Biochemist: The target is signal peptidase I from Thalassobaculum litoreum.

Target sequence: MMYPANCSGSAQTGDLVVFRSGAHKMPIIKQVRGVAGDTFAMRGDGRIILNGDVLRNALGQPYILSAGRSKMIALYERDFDGVIPLDAYLVLGTMTGGGLDSTRLGLISHRDVVGVVRMGDGAQAASSASP

Starting minibinder: DNDIFHEVNLPLNDNLSLTVGMRDEEKAEKLVEKHRDELKRIAKKYEGLSIEKQADIVARALAYRIMEEEEKQ

Here is the predicted structure of the unmutated complex.
């Protein structure tokens, strides 16, 4: 049932994706923060909610988006009823105000992904570093 | 037609792997084969950095090589 999303590059939360955008010749590199089935919402204070929690960058800082970038996320939230569809990714960089990522480009289609860099259990060590 | 997406997986070390996916199966395989040693060397060279930085460096190298190969055409 899930083999298209999980088989075709199998990008998972935490992976880096290398993807094409018509806005740039150089492929863009961003971290996957949301995948098919995750819930997402744009909150009126500029914070992104993912699976019910305030989304934070790799440094633990919450994203705080301008009105324009908030509108981009809110549009996709409305179009997809707040659930990331199959073959789509929410991608973000480190900048709390957003970058050339989903706050500008919307959800990224798997068809635009040309590479995935997957970190092993060491990459999830930040989330699993509390043994 | 363009739904067929060919993936080539390249383990880099115990803690990193990458996958190249392209609609052109020959192009994906040639890109990986051409650059596998460099990507593995980069992963090894930066093994002392955090895995996040290591992955970022590898991803940037891959992105650059993809762009470079497309410009040769």
């Amino acid at each position: 049932m899930m083999y298209p999303a999980n088989c075709s590059g199998s990008a998972q939360t935490g992976d880096l994706v290398v993807f094409r955008s018509g806005a740039h010749k150089m492929p863009i590199i961003k971290q996957v923060r949301g995948v098919a089935g995750d819930t997402f919402a744009m909150r009126g204070d500029g914070r992104i909610i993912l699976n019910g929690d305030v989304l934070r960058n790799a440094l633990g800082q919450p994203y705080i988006l301008s009105a324009g970038r908030s509108k981009m996320i809110a549009l996709y939230e409305r179009d997809f009823d707040g659930v990331i569809p199959l073959d789509a990714y929410l991608v973000l960089g480190t900048m709390t105000g957003g970058g050339l990522d989903s706050t500008r480009l919307g959800l990224i289609s798997h068809r635009d992904v040309v590479g995935v860099v997957r970190m092993g259990d060491g990459a999830q060590a930040a989330s699993s570093a509390s043994p | 037609d363009n739904d067929i997406f060919h993936e080539v997986n390249l383990p880099l070390n115990d803690n990193l792997s990458l996958t190249v996916g392209m609609r052109d199966e020959e192009k994906a395989e040639k890109l990986v084969e051409k650059h596998r040693d460099e990507l593995k060397r980069i992963a090894k060279k930066y093994e002392g950095l955090s895995i996040e930085k290591q992955a970022d460096i590898v991803a940037r190298a891959l992105a650059y090589r993809i762009m470079e190969e497309e410009e040769k055409q």

Every structure and binding effect here comes from computation, not measurement.

The first mutant changes the binder's E to N at position 7 and L to Y at position 18. Tighter, looser or the same?

Structural biologist: Predicted to be far looser. In the binder's first strand, N7 loses the hydrogen bond E7 makes to the backbone of target G9. In its second strand, L18 rests against target V117, whereas Y18 only grazes V116 and V117. Tyrosine may fit that greasy surface poorly, but either mutation could be responsible.

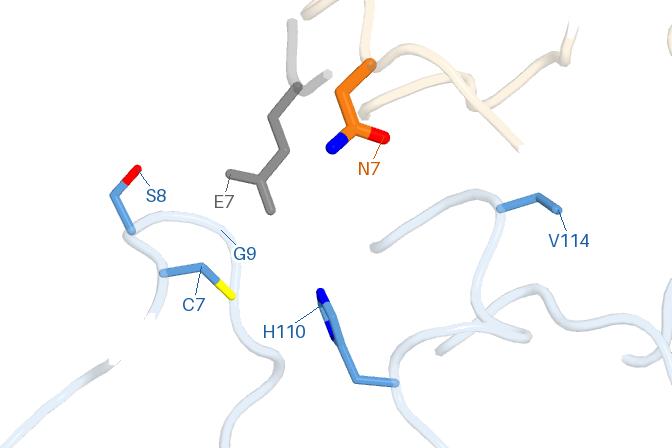
E to N at position 7 near target S8 and G9, with the old side chain gray, the new one orange and target residues blue. Each close-up shows one of several predicted models, with close polar atoms joined by dashes; the text counts only contacts that most of the models share.

Biochemist: What happens to affinity with N to I at position 15 and S to Y at position 17?

Structural biologist: Predicted affinity falls sharply. In the parent, still the starting design, loop residue N15 and strand residue S17 pair backbone to backbone with target G120 and R118. The mutant cannot be placed reliably. Those bonds need no particular side chain, so perhaps the bulkier residues disturb the backbone's shape.

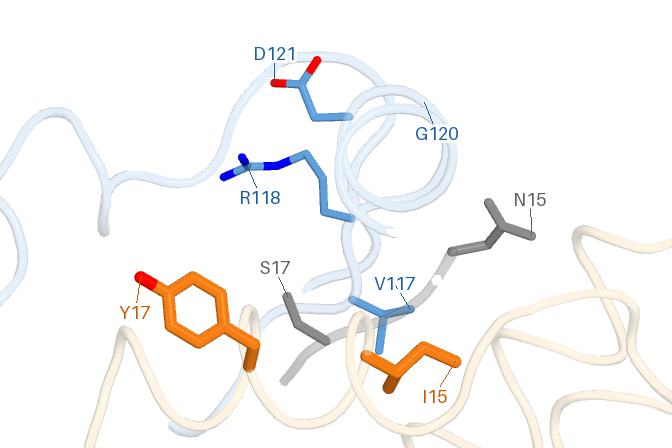
N to I at position 15 and S to Y at position 17, near target R118 and G120.

Biochemist: True or false: binding suffers with E to N at position 7, L to M at 18, A to F at 55 and A to Y at 59.

Structural biologist: False; modelled binding is retained. On the binder's second helix, F55 reaches beyond target M119 to L16, V117 and R118, while Y59 keeps alanine's partners, target L16 and I29. Binder N7 and M18 make only glancing contact. The pose shifts, and new backbone bonds near the binder's N-terminus may offset those lost at its N15 and S17.

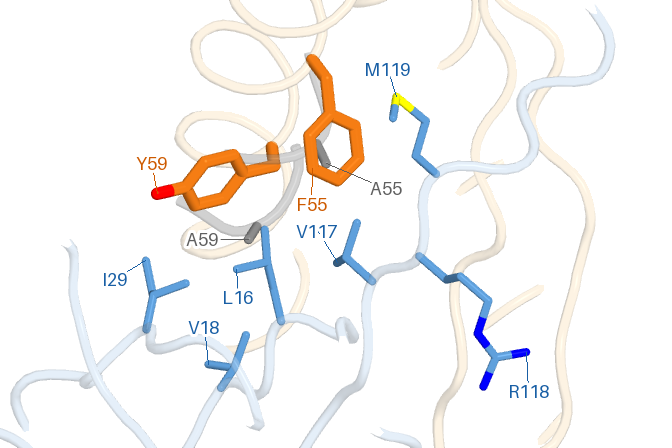
A to F at position 55 and A to Y at position 59, near target L16, I29 and M119.

Biochemist: How does binding shift with V to I at position 20, G to F at 21, M to F at 22 and A to W at 59?

Structural biologist: Computed binding hardly shifts, though the pose is different. The binder's second strand gains hydrophobic contacts, and its residue 21 pairs with target V116 instead of V114. Binder W59 trades target I29 for a patch including Q31, V117 and M119. The added bulk seems to rearrange the interface without improving it.

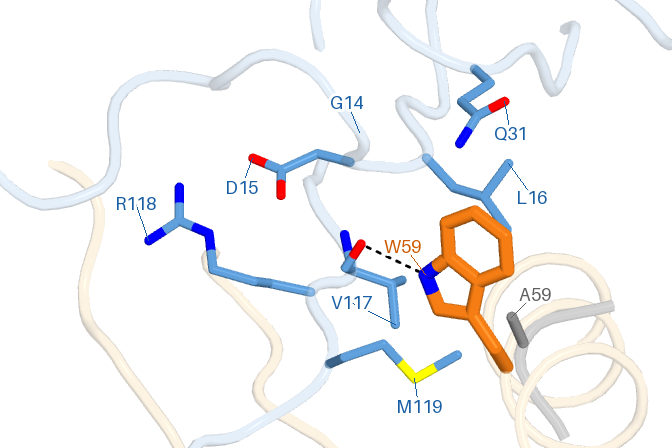
A to W at position 59 near target L16, Q31 and V117, with the parent laid onto the new pose.

Biochemist: Is E to K at position 7, with E to A at position 70, a gain or a loss?

Structural biologist: Seemingly a wash, by prediction. Binder K7 gives up the bond to target G9 and merely brushes S10, while binder A70 loses the salt bridge to target R20. Neither polar contact appears essential.

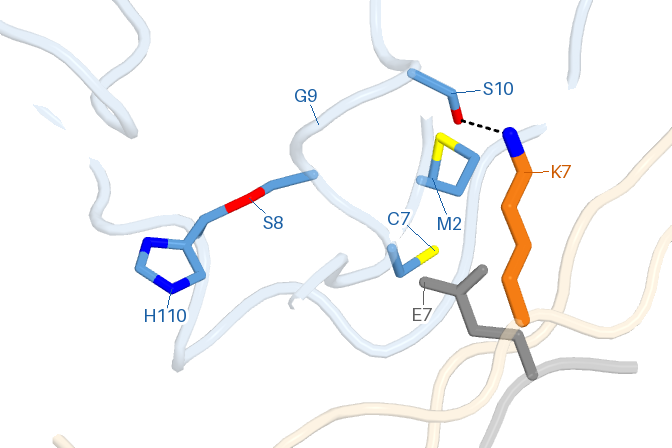
E to K at position 7, near target G9 and S10.

Biochemist: Would you keep or drop F to V at position 5, L to E at 18, E to K at 52 and M to V at 67?

Structural biologist: Drop it; expected binding suffers badly, and no dependable pose emerges. The parent's L18, E52 and M67 lie against target V117, M119 and M26 respectively, and its F5 skims the region around target R111. A charge beside hydrophobic V117 could be costly, though that mutation isn't isolated.

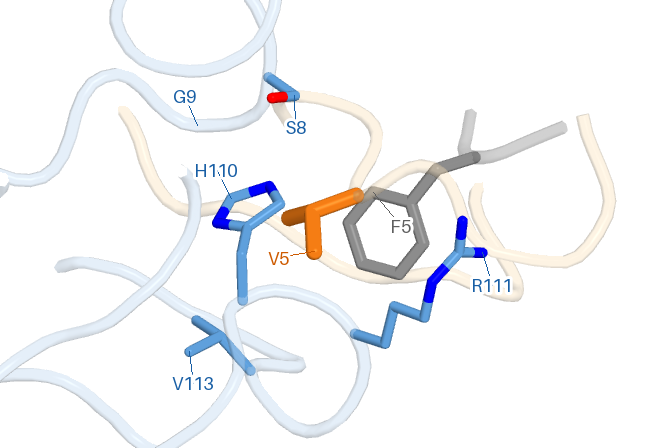
F to V at position 5 near target H110 and R111, with the mutant laid onto the parent's pose.

Biochemist: Your verdict on D to V at position 3, A to D at 55, D to R at 56 and A to W at 59?

Structural biologist: Much looser in the model, with a different pose. Binder V3 exchanges a salt bridge with target R111 for contact with H110. Binder R56 meets target L59, and binder W59 leaves target L16 and I29 for M119. The binder's D55 scarcely reaches that methionine, where alanine sits snugly; a carboxylate plausibly suits this nonpolar spot poorly.

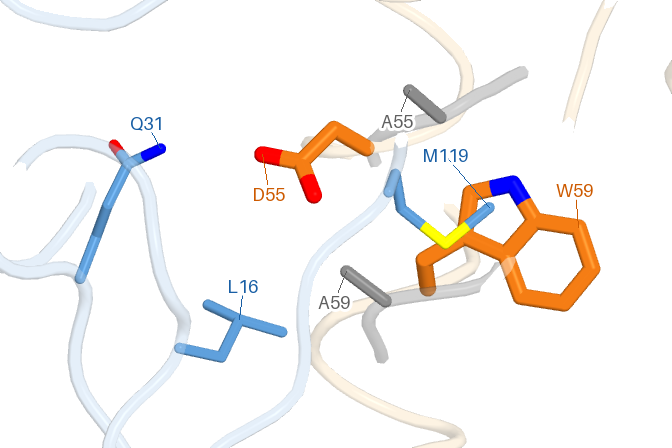
A to D at position 55 and A to W at position 59 near target L16, Q31 and M119, with the parent laid onto the new pose.

Biochemist: What do N to D at position 2 and V to Y at position 20 do to affinity?

Structural biologist: Computed affinity falls steeply. Binder residue 2 has no lasting contact either way, and its Y20, like valine, only skims target V114 and G115. Binder I51 loses touch with target A123, but the contacts don't explain so large a fall.

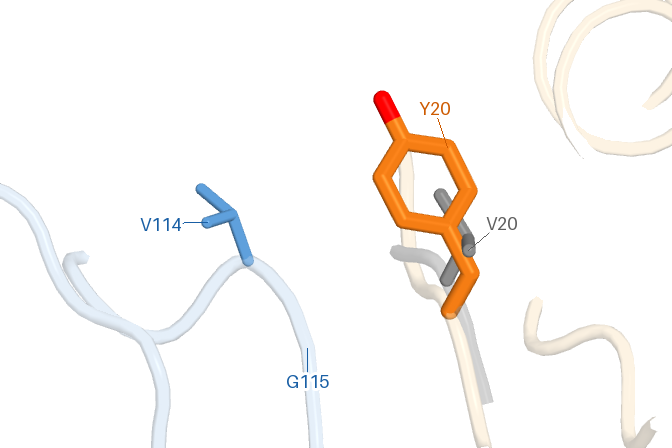
V to Y at position 20, near target V114 and G115.

Biochemist: True or false: it costs binding to change L to I at position 18, K to L at 40, I to P at 51 and E to D at 70.

Structural biologist: False; binding is predicted to hold. Binder I18 still covers target V117, and binder D70 still pairs with target R20, as befits conservative swaps. In the binder's helices, residue 40 stays off the target, and P51 loses most of isoleucine's contact with target M119 and A123. New packing of binder L16 against target V117 may compensate.

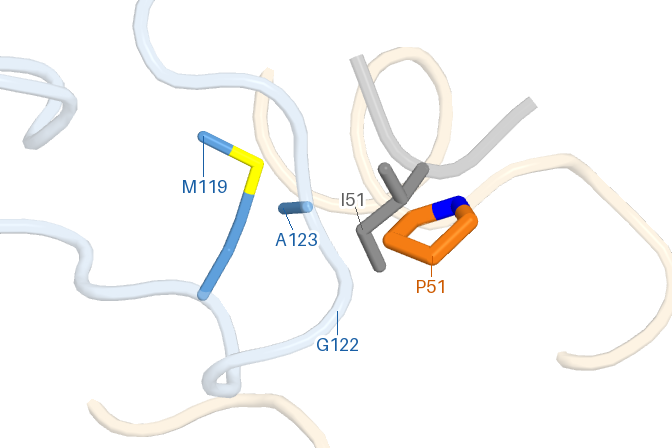
I to P at position 51, near target M119 and A123.

Biochemist: Does binding shift with N to Y at position 2, D to T at 3, N to I at 15 and A to I at 63?

Structural biologist: The prediction shifts far downward, leaving the pose uncertain. The parent's N2 is free, but its D3, N15 and A63 engage target R111, G120 and I29 respectively. Both mutants with isoleucine at binder position 15 fare badly, which casts suspicion on it without proving the case.

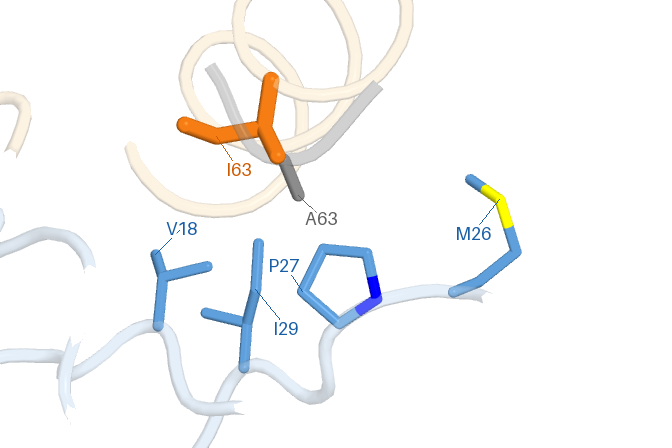
A to I at position 63, near target P27 and I29.

Biochemist: Gain or loss for A to F at position 59 with A to R at position 63?

Structural biologist: Seemingly a large loss in modelled binding. Both parent alanines nestle against target I29. In the mutant's different pose, F59 meets target L16 and V117, while binder R63 stays on target I29 but nears the positive K30. Repulsion may matter more than the ring, since other mutants tolerate aromatics at 59.

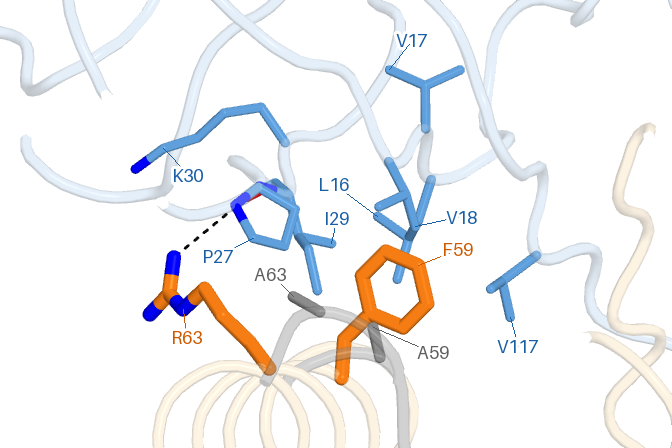
A to F at position 59 and A to R at position 63, near target L16, I29 and K30.

Biochemist: Keep or drop S to K at position 17, E to R at 52, A to I at 63 and I to R at 66?

Structural biologist: Drop it; predicted binding suffers. The pose shifts, and binder K17 pairs with target G120 instead of R118. Binder R52 and L16 lose their packing against target M119. Binder I63 adds target V18, but the binder's R66 swaps packing against target P27 and V114 for a bond to the V114 backbone. The lost hydrophobic contact may outweigh the gains.

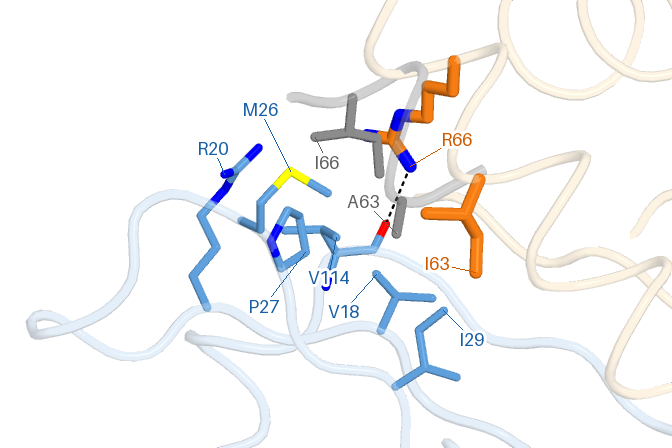
A to I at position 63 and I to R at position 66, near target V18, I29 and V114.

Biochemist: Tighter, looser or the same with G to I at position 21 and R to K at position 23?

Structural biologist: Far tighter, as computed, and this mutant becomes the parent. Binder I21 keeps glycine's backbone bond to target V114 and adds side-chain packing there; isoleucine also favors strand geometry. The binder's R23 sits near the like-charged target R111, whereas its replacement has no persistent contact. Better packing and less repulsion could both contribute.

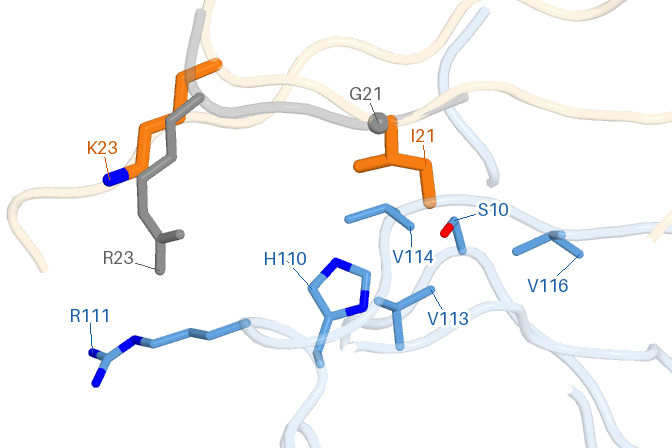
G to I at position 21 and R to K at position 23, near target R111 and V114.

Biochemist: What happens to affinity with E to P at position 7, E to R at 25, L to F at 62 and M to A at 67?

Structural biologist: Predicted affinity rises, so these carry forward into a new parent. Binder L62 hardly reaches target G115, but phenylalanine settles against V18 and V114, plausibly filling hydrophobic space. Binder P7 lies against target S8 and G9, replacing glutamate's bond to S10 in the previous parent. Binder residue 25 stays off the target, and 67 remains marginal. The binder's I66 gains contact with target P27, while its I21 loses side-chain contact with target V114. No single mutation can take the credit.

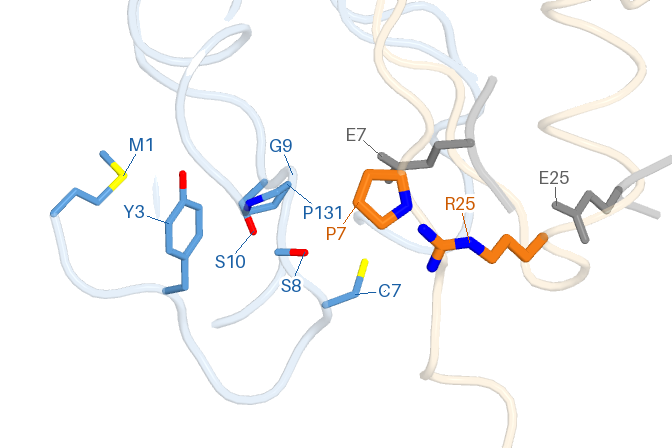
E to P at position 7 and E to R at position 25, with target S8, G9 and S10.

Biochemist: True or false: D to N at position 3 and P to E at position 11 cost some binding.

Structural biologist: False; expected binding is retained. Binder residue 3 loses only a faint touch on target N6, and binder residue 11 has no stable partner before or after. The pose is different, which these contacts don't explain.

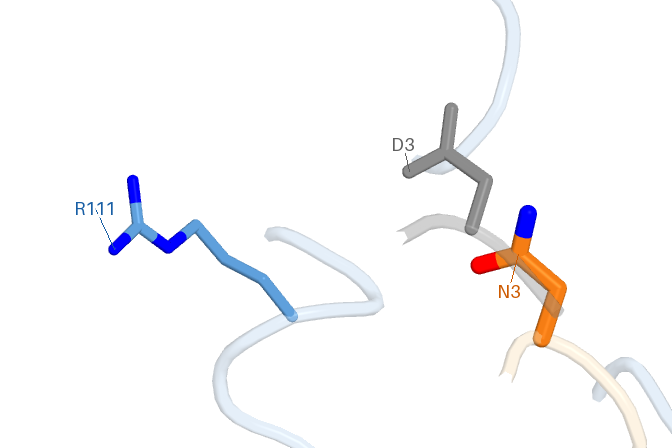
D to N at position 3, with target R111.

Biochemist: How does binding shift with N to D at position 2 and E to R at position 70?

Structural biologist: It stays about level in the prediction. Binder residue 2 remains free. Binder R70 replaces the salt bridge to target R20 with packing against it, despite their like charges, again suggesting that the bridge is dispensable.

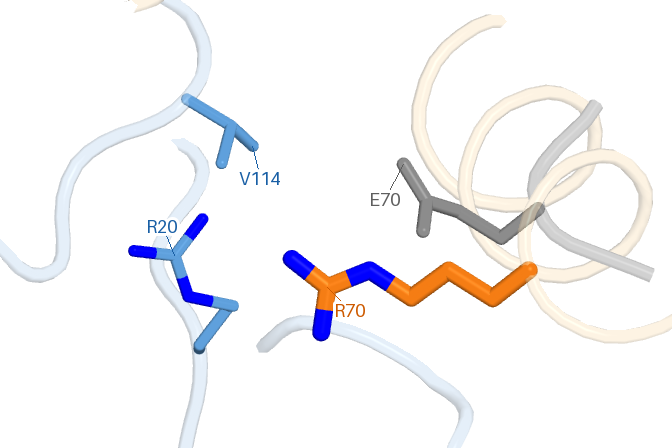
E to R at position 70, near target R20 and V114.

Biochemist: Which design is best overall?

Structural biologist: The current parent, carrying P7, I21, K23, R25, F62 and A67, is predicted to bind far better than the start, with a confidently modelled interface.

Its sequence: DNDIFHPVNLPLNDNLSLTVIMKDREKAEKLVEKHRDELKRIAKKYEGLSIEKQADIVARAFAYRIAEEEEKQ

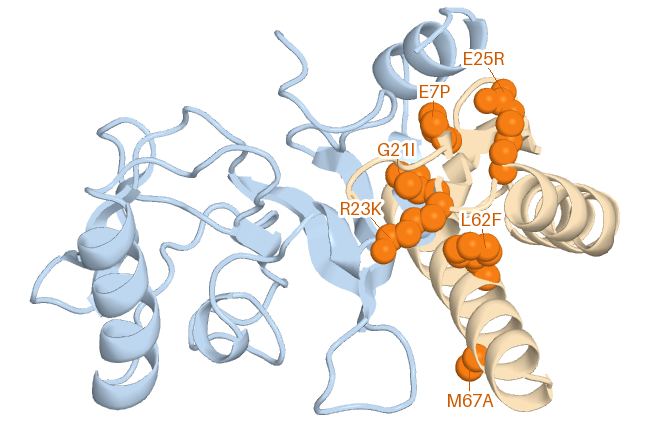
The final complex, with the target pale blue, the binder pale orange and side chains that differ from the start as orange spheres.

Biochemist: What does this target want from a binder?

Structural biologist: The predictions favor backbone pairing supported by hydrophobic packing. Binder N15, S17, T19 and I21 bond to the backbones of target G120, R118, V116 and V114, while binder L16 covers target V117 and M119. Along the binder's second helix, I51 and the small A55 meet target M119, and its A59, R60 and A63 meet target I29. The binder's larger F62, Y64 and I66 cover target V18, V114, M26 and P27.

The gains come with a branched hydrophobic residue at binder position 21 alongside lysine at 23, then with a set including an aromatic at 62 and proline at 7. The salt bridge from 70 seems optional. The predictions argue against isoleucine at 15, tyrosine or glutamate at 18, tyrosine at 20, aspartate at 55 and larger residues at 17 or 63, although each appears only alongside other mutations.